# Nanobody mutations against a FinO-like protein

The target is a bacterial fertility inhibition FinO-like protein, or possibly one domain of it.

Target sequence: MPVVGKMEVIIKISEFPEDVKTITNNWKEFVVEADGKQITITAKPKMFNKIEQAKQQFPQWVAAINGKIGDMDEKGFSLVDASIQVFEKKPKPEAATQLAS

Starting nanobody (VHH): QVQLQESGGGLVQAGGSLRLSCAASGSISSMYFMGWYRQAPGKQREFVAISAGDFTYDAGSVKGRFTISRDNAKNTVYLQMNSLEPEDTAVYYCNVNTSDDEYWGQGTQVTVSA

Predicted starting complex, target first:
């Protein structure tokens, strides 16, 4: 018998997803490639709007995405009912001037 | 519905430390993020730090000085603030982000005197 465990999955992206689909109830669906897997993410409009707003407001940004792991296939898995939080990504002033090499 | 209660703010001298707490209660059955934002007088609210499980991320302006941590059993997030500077003076807001909605606390004042 397998032991009972707890899984936590965080997907991080810094680019706006391509080919975003609108599905039932105006939910958004998009695919992220992470660690060689295709992760199909579904999120409610209010959560997806955070990424849209970040793209409009920040030249660099990060979205952190978690959710429930759903269906799996040979390419990857789905991450359903996602929660999305977005942050502006600012380069460190000292690091930006020193990392020219 | 999620209710948030912040505590731990106050007045502290520059170089000092404070620890903020935010306890979440209510219907928090989905995966979620907890974190901290702040708003200084006359400025826009800005991101400070966020936690989800073992994942953490903090703003560059507080990196190395502030540490976010989380007690999942109590649905409580903490912000340990060290080496405080007068520019850290602000109202600090707890934030919880679920799959459905985003929730904010009422805020706790942190004042850092020179």
């Amino acid at each position: 018998m397998p032991v009972v465990g707890k899984m936590e999955v965080i997907i991080k992206i810094s680019e706006f997803p391509e080919d975003v689909k609108t599905i039932t109830n105006n939910w958004k669906e998009f695919v992220v490639e992470a660690d060689g897997k295709q992760i199909t993410i579904t999120a409610k409009p209010k959560m997806f709007n955070k990424i849209e707003q970040a793209k409009q407001q920040f030249p660099q940004w990060v979205a952190a995405i978690n959710g429930k792991i759903g269906d799996m296939d040979e390419k990857g898995f789905s991450l359903v009912d996602a929660s999305i939080q977005v942050f502006e990504k600012k380069p460190k002033p000292e690091a930006a001037t020193q990392l020219a090499s | 519905q999620v209710q948030l209660q912040e505590s731990g703010g106050g007045l502290v001298q520059a170089g000092g430390s404070l620890r903020l707490s935010c306890a979440a209660s209510g219907s928090i059955s989905s995966m979620y993020f907890m974190g901290w934002y702040r708003q200084a007088p006359g400025k826009q609210r800005e991101f400070v730090a966020i936690s989800a499980g073992d994942f953490t991320y903090d703003a560059g302006s507080v990196k190395g000085r502030f540490t976010i941590s989380r007690d999942n059993a109590k649905n409580t997030v903490y912000l340990q603030m060290n080496s405080l500077e007068p520019e850290d003076t602000a109202v600090y807001y707890c934030n919880v982000n679920t799959s459905d909605d985003e929730y904010w606390g009422q805020g706790t004042q942190v004042t850092v005197s020179a």

The target's site combines a strand surface, carrying A64, N66, S83, Q85 and F87, with a helix carrying K46, M47 and K50. Loops add E8, I10, K44 and D81. The binder initially meets the strands with CDR1, CDR2 and framework residue F47, while CDR3 runs past target S83 and reaches the lysines. Numbering is sequential along each chain and follows no antibody scheme.

All structures and binding outcomes here come from computation, not experiment. Each mutant is made from, and compared with, the best design so far.

## N95H

Under N95H, the predicted affinity hardly moves. In CDR3, N95 hydrogen bonds to target Q85, which histidine only brushes. New hydrogen bonds from binder Y37 to target Q85 and from binder M31 to target N66 may offset the loss. The starting design stays.

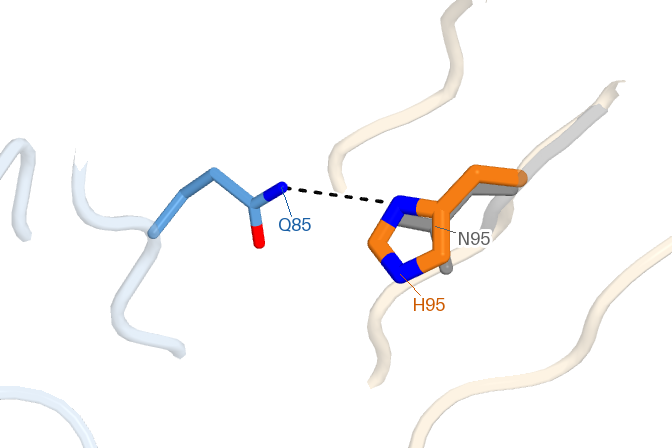
N95H beside target Q85, with the old side chain in gray, the new one in orange and target residues in blue. In every panel, a dashed line is a polar contact in that particular model; the description keeps to bonds found in a majority of the models.

## T98V

T98V in the binder is predicted to weaken binding greatly. CDR3 residue T98 makes a backbone hydrogen bond to target S83. Valine is similar in size but lacks the hydroxyl. The mutant cannot be placed reliably on the target, so contacts offer no explanation, and threonine is kept.

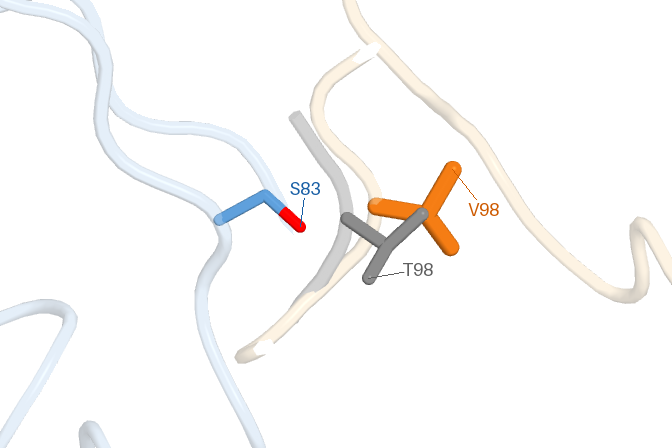
T98V beside target S83.

## N97G+E102D

Predicted affinity for the N97G+E102D variant goes up. In CDR3, N97 lies against target M47 and hydrogen bonds to target K50, S83 and I84, whereas glycine only grazes target S83 and Q85. The shorter D102 keeps the salt bridge to target K50 and adds a hydrogen bond to target Q85, while binder N95 loses its own.

Smaller residues may let the loop settle more comfortably, though neither mutation can be credited alone. Both are carried forward.

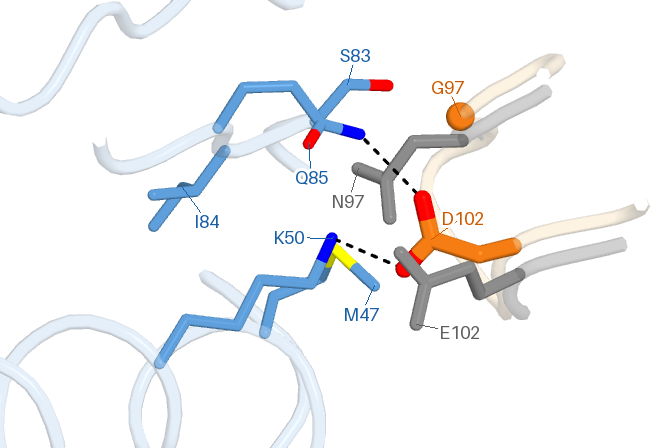
N97G+E102D among target M47, K50, S83, I84 and Q85.

## N95H

Against the best design so far, N95H is now predicted to bind better. In this background N95 scarcely reaches target Q85, and the larger histidine ring rests against it. Binder D54 also loses both its backbone hydrogen bond and its like-charge approach to target E8.

The earlier N95H sacrifices a hydrogen bond at position 95, whereas here there is none to lose, which may explain the different outcome. H95 is carried forward.

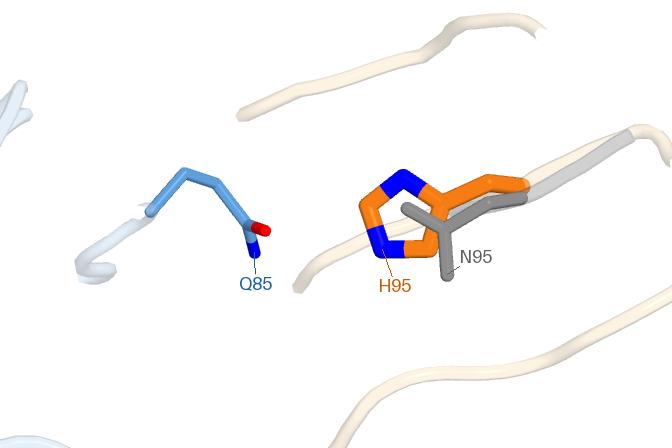
N95H next to target Q85.

## Y32R+I50L

Computed binding for Y32R+I50L is weaker. In CDR1, Y32 only skims the surface, while arginine lies against target N66, G67 and S83 and hydrogen bonds to the backbone of target D81. In CDR2, leucine keeps the contact of I50 with target F87 but loses target Q85. Binder G97 also loses a backbone hydrogen bond to target S83.

These losses may outweigh the arginine's contacts. Neither mutation is kept.

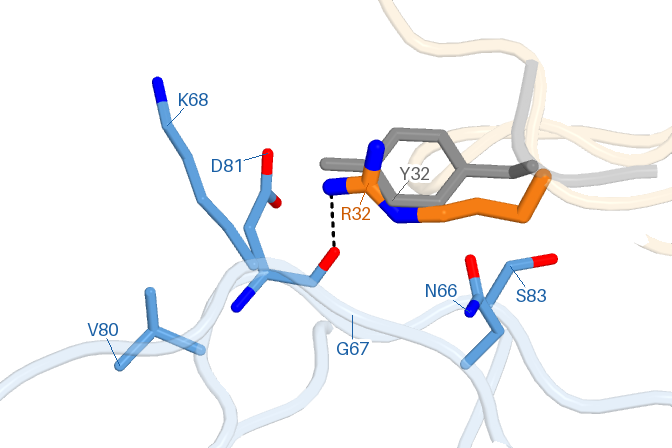
Y32R among target N66, G67, K68, V80, D81 and S83.

## D100E

Under D100E, the modelled affinity stays about level. CDR3 residue D100 forms a salt bridge with target K44, while the longer glutamate simply rests against that lysine. This particular bridge seems to contribute little. D100 stays.

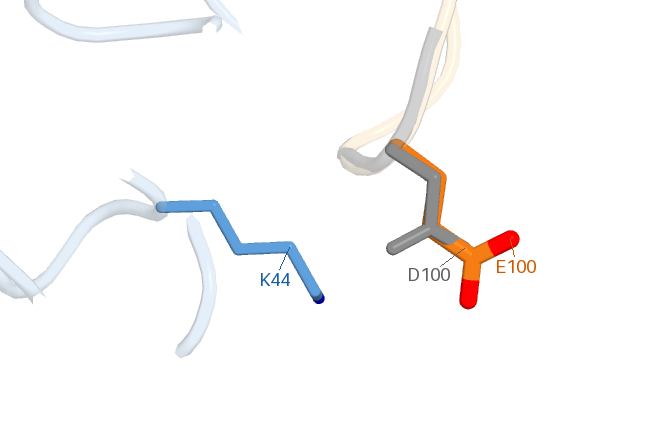
D100E beside target K44.

## G53A+H95N

G53A+H95N in the binder is expected to weaken binding. Alanine gives CDR2 a contact with target E8, which glycine hardly reaches, but asparagine at 95 gives up the histidine's packing against target Q85. The decline fits the earlier gain from H95, although alanine may share responsibility. The pair is dropped.

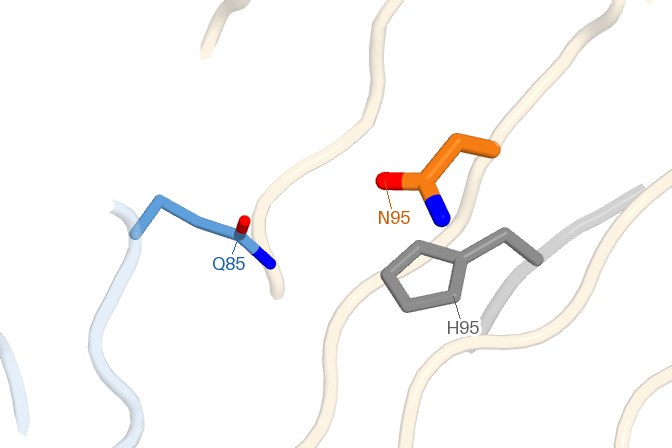
H95N beside target Q85.

## Y32P+G53S

Predicted affinity for the Y32P+G53S variant stays about the same. Proline loses the faint contacts of Y32 with target N66 and S83. Serine adds packing and a hydrogen bond at target E8, while binder H95 eases off target Q85. The changes may cancel or may each matter little, and neither is adopted.

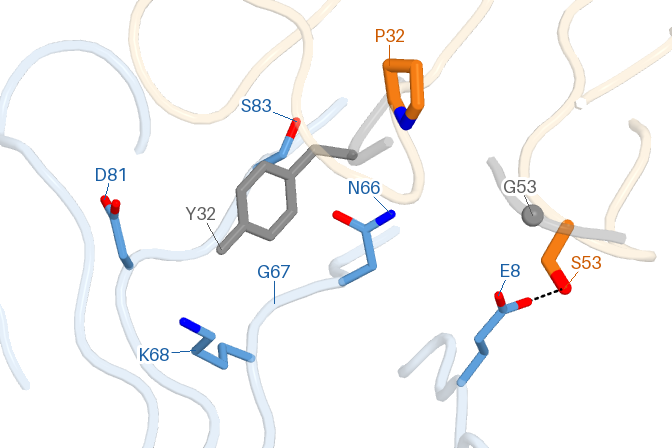
Y32P+G53S with target E8, N66, G67, K68, D81 and S83.

## F33N

Compared with the best design so far, F33N is predicted to bind far worse. The CDR1 phenylalanine spreads across target I10, A64, N66, S83 and Q85, whereas asparagine offers only a hydrogen bond to target S83. A small polar group apparently cannot replace a ring covering this much of the strand surface. F33 stays.

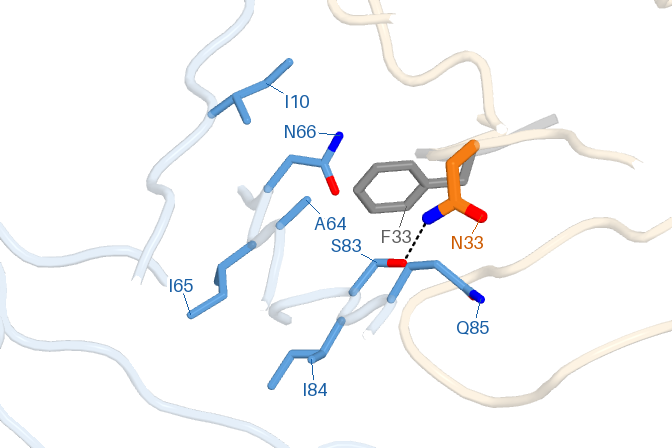
F33N over target I10, A64, N66, S83, Q85 and their neighbours.

## F33L+G53P

Computed binding for F33L+G53P is much weaker. Leucine retains target N66 and Q85 but loses the ring's contacts with target I10, A64 and S83. Proline at 53 now leans on target E8, and binder A52 meets target I10.

Together with F33N, this suggests that position 33 needs breadth as well as hydrophobicity, although proline could also strain CDR2. Both mutations are discarded.

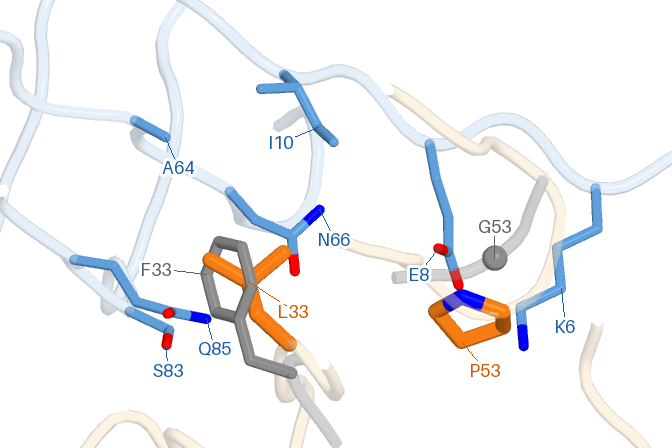
F33L+G53P with target K6, E8, I10, A64, N66, S83 and Q85.

## S99V

Under S99V, the predicted affinity falls sharply. In CDR3, S99 hydrogen bonds to target D81 and sits against both it and target S83. Valine keeps only the packing against target D81, and binder G97 loses its backbone bond to target S83. A small hydroxyl probably suits the carboxylate better than a branched nonpolar group does. Serine stays.

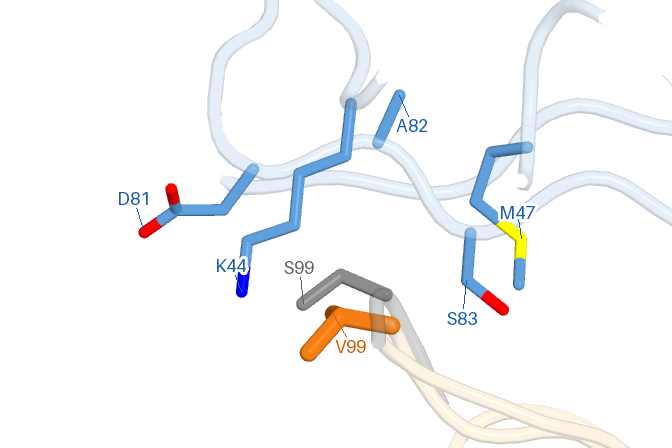
S99V among target K44, M47, D81, A82 and S83.

## F55W

F55W in the binder is predicted to strengthen binding. At this stage CDR2 residue F55 touches target I10 and K12, and tryptophan keeps both while extending to target A64. Binder D54 regains its backbone bond to target E8, with the accompanying like-charge approach, and binder H95 loosens from target Q85.

The larger ring plausibly covers this nonpolar patch more fully. W55 is carried forward.

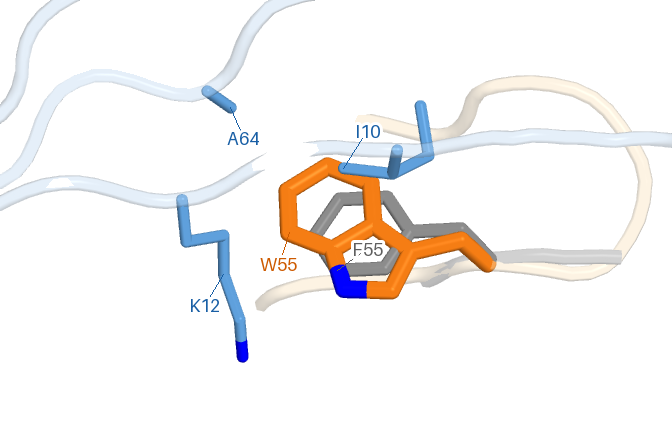
F55W against target I10, K12 and A64.

## D100E

Set against the best design so far, which now carries W55, D100E is predicted to be roughly equivalent. The salt bridge to target K44 again gives way to simple packing, with little apparent cost in either background. D100 is retained.

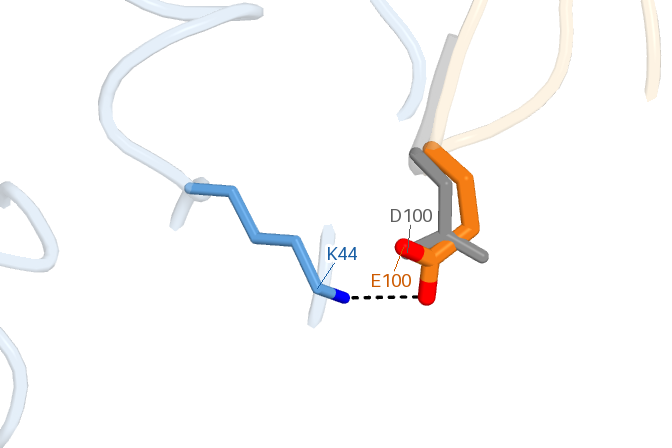
D100E next to target K44.

## H95N

Computed binding for H95N alone is weaker. Both histidine and asparagine only brush target Q85 here, so direct contact does not explain the result. However, binder G97 and T98 both lose their backbone hydrogen bonds to target S83, suggesting that histidine helps hold CDR3 in position. H95 stays.

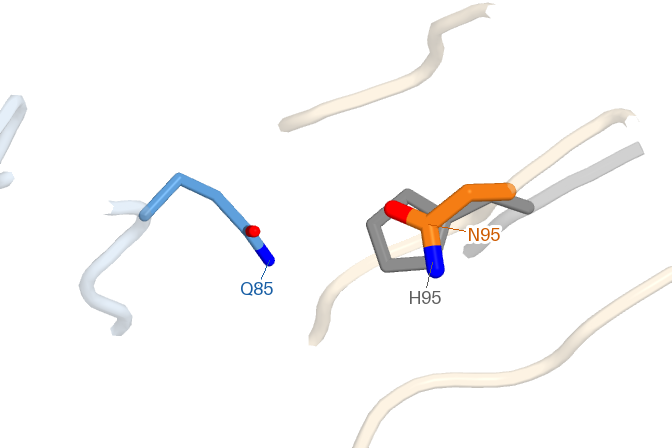
H95N next to target Q85.

## D102S

Under D102S, the expected affinity moves downward. D102 makes a salt bridge with target K50 and a hydrogen bond to target Q85. Serine, shorter and uncharged, makes neither and hardly reaches the lysine. The carboxylate likely matters because it links the target's helix and strand. D102 stays.

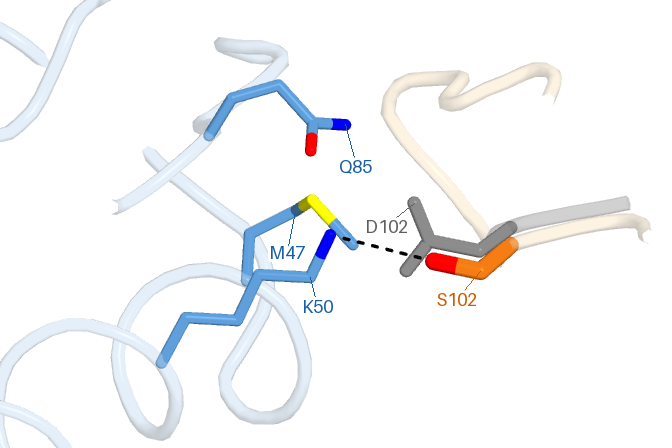
D102S with target M47, K50 and Q85.

## D100N

D100N in the binder leaves predicted binding essentially as it is. The neutral amide replaces the salt bridge to target K44 with a hydrogen bond. As with glutamate, keeping some contact appears sufficient, and the charge seems dispensable. The mutation is not adopted.

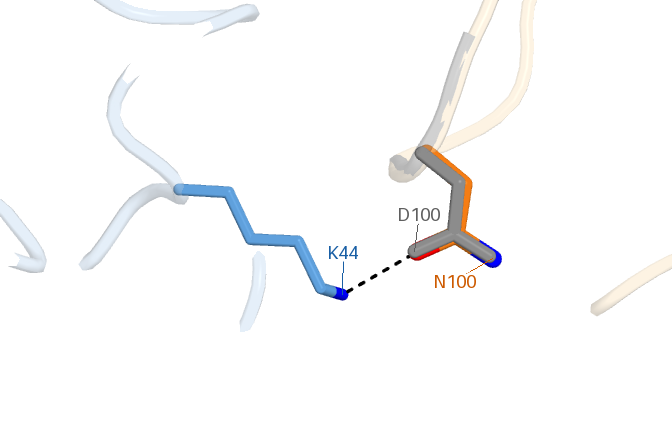
D100N beside target K44.

## I50L+A52L

Predicted affinity for the I50L+A52L variant goes down. In CDR2, L50 touches target Q85 and F87 just as isoleucine does, and L52 adds target N66 to alanine's contact with target I10. Meanwhile, binder G97 and T98 lose their backbone bonds to target S83.

The reshaped CDR2 may shift the binder enough to disturb CDR3, but the two mutations cannot be judged separately. Neither is kept.

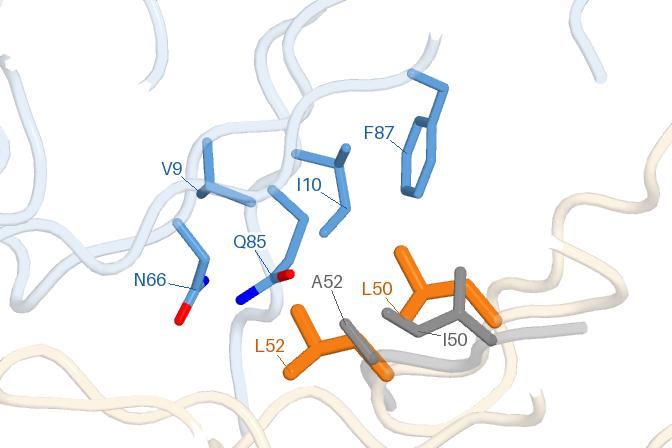
I50L+A52L with target V9, I10, N66, Q85 and F87.

## G97D

Relative to the best design so far, G97D is predicted to bind far worse. Glycine contributes a backbone hydrogen bond to target S83. Aspartate instead forms salt bridges with target K46 and K50 and hydrogen bonds to target Q85.

Its neighbours lose contacts, however: binder T98 trades its backbone bond to target S83 for one to target K46, binder S99 stops packing against target D81, and binder D101 loses its bridge to target K46. The new charge seems to pull CDR3 out of place and compete for an already paired lysine. Glycine stays.

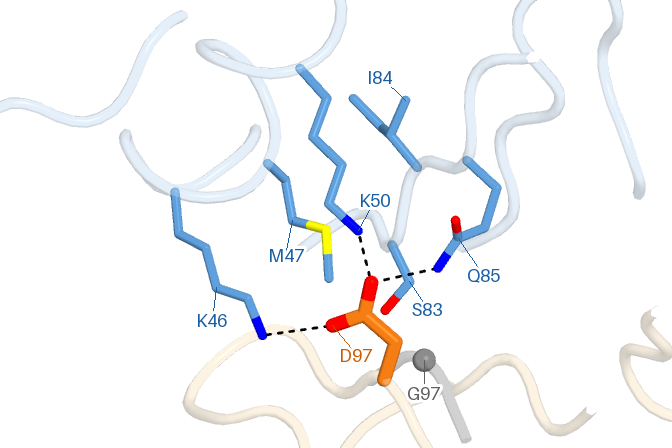
G97D among target K46, M47, K50, S83, I84 and Q85.

## The resulting design

The best design overall is F55W+N95H+N97G+E102D. It is predicted to bind far better than the starting nanobody, and its interface is modelled with confidence.

Final sequence: QVQLQESGGGLVQAGGSLRLSCAASGSISSMYFMGWYRQAPGKQREFVAISAGDWTYDAGSVKGRFTISRDNAKNTVYLQMNSLEPEDTAVYYCHVGTSDDDYWGQGTQVTVSA

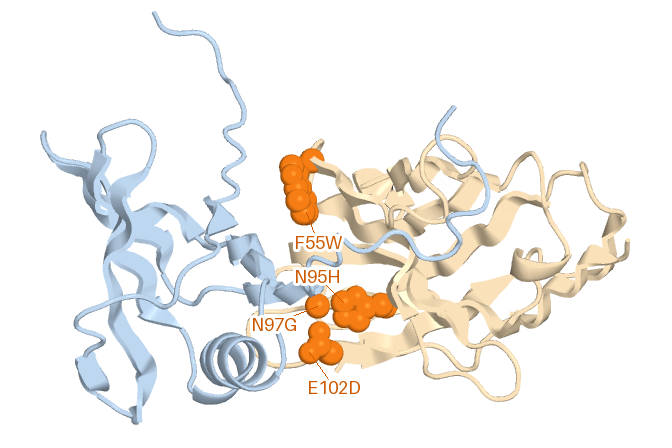
The whole final complex, with the target in pale blue, the binder in pale orange and side chains that differ from the start as orange spheres.

## What this target wants from a binder

The predictions favor broad aromatic side chains over the target's strands. Binder F33 covers the patch from target I10 to Q85, and binder W55 covers target I10, K12 and A64. Binder F47, I50 and Y57 surround target F87, although positions 47 and 57 are untested.

In CDR3, they favor a backbone that hydrogen bonds to target S83, with histidine at binder position 95, glycine at 97, threonine at 98 and a serine at 99 facing target D81. Aspartate suits position 102, between target K50 and Q85. Binder D101, also untested, pairs with target K46, while position 100 accepts aspartate, glutamate or asparagine.

The predictions disfavor smaller residues at binder position 33, valine at 98 or 99, aspartate at 97, serine at 102 and both combinations containing I50L. Extra side-chain contacts do not improve predicted binding in any mutant that also loses the G97 or T98 backbone bond to target S83.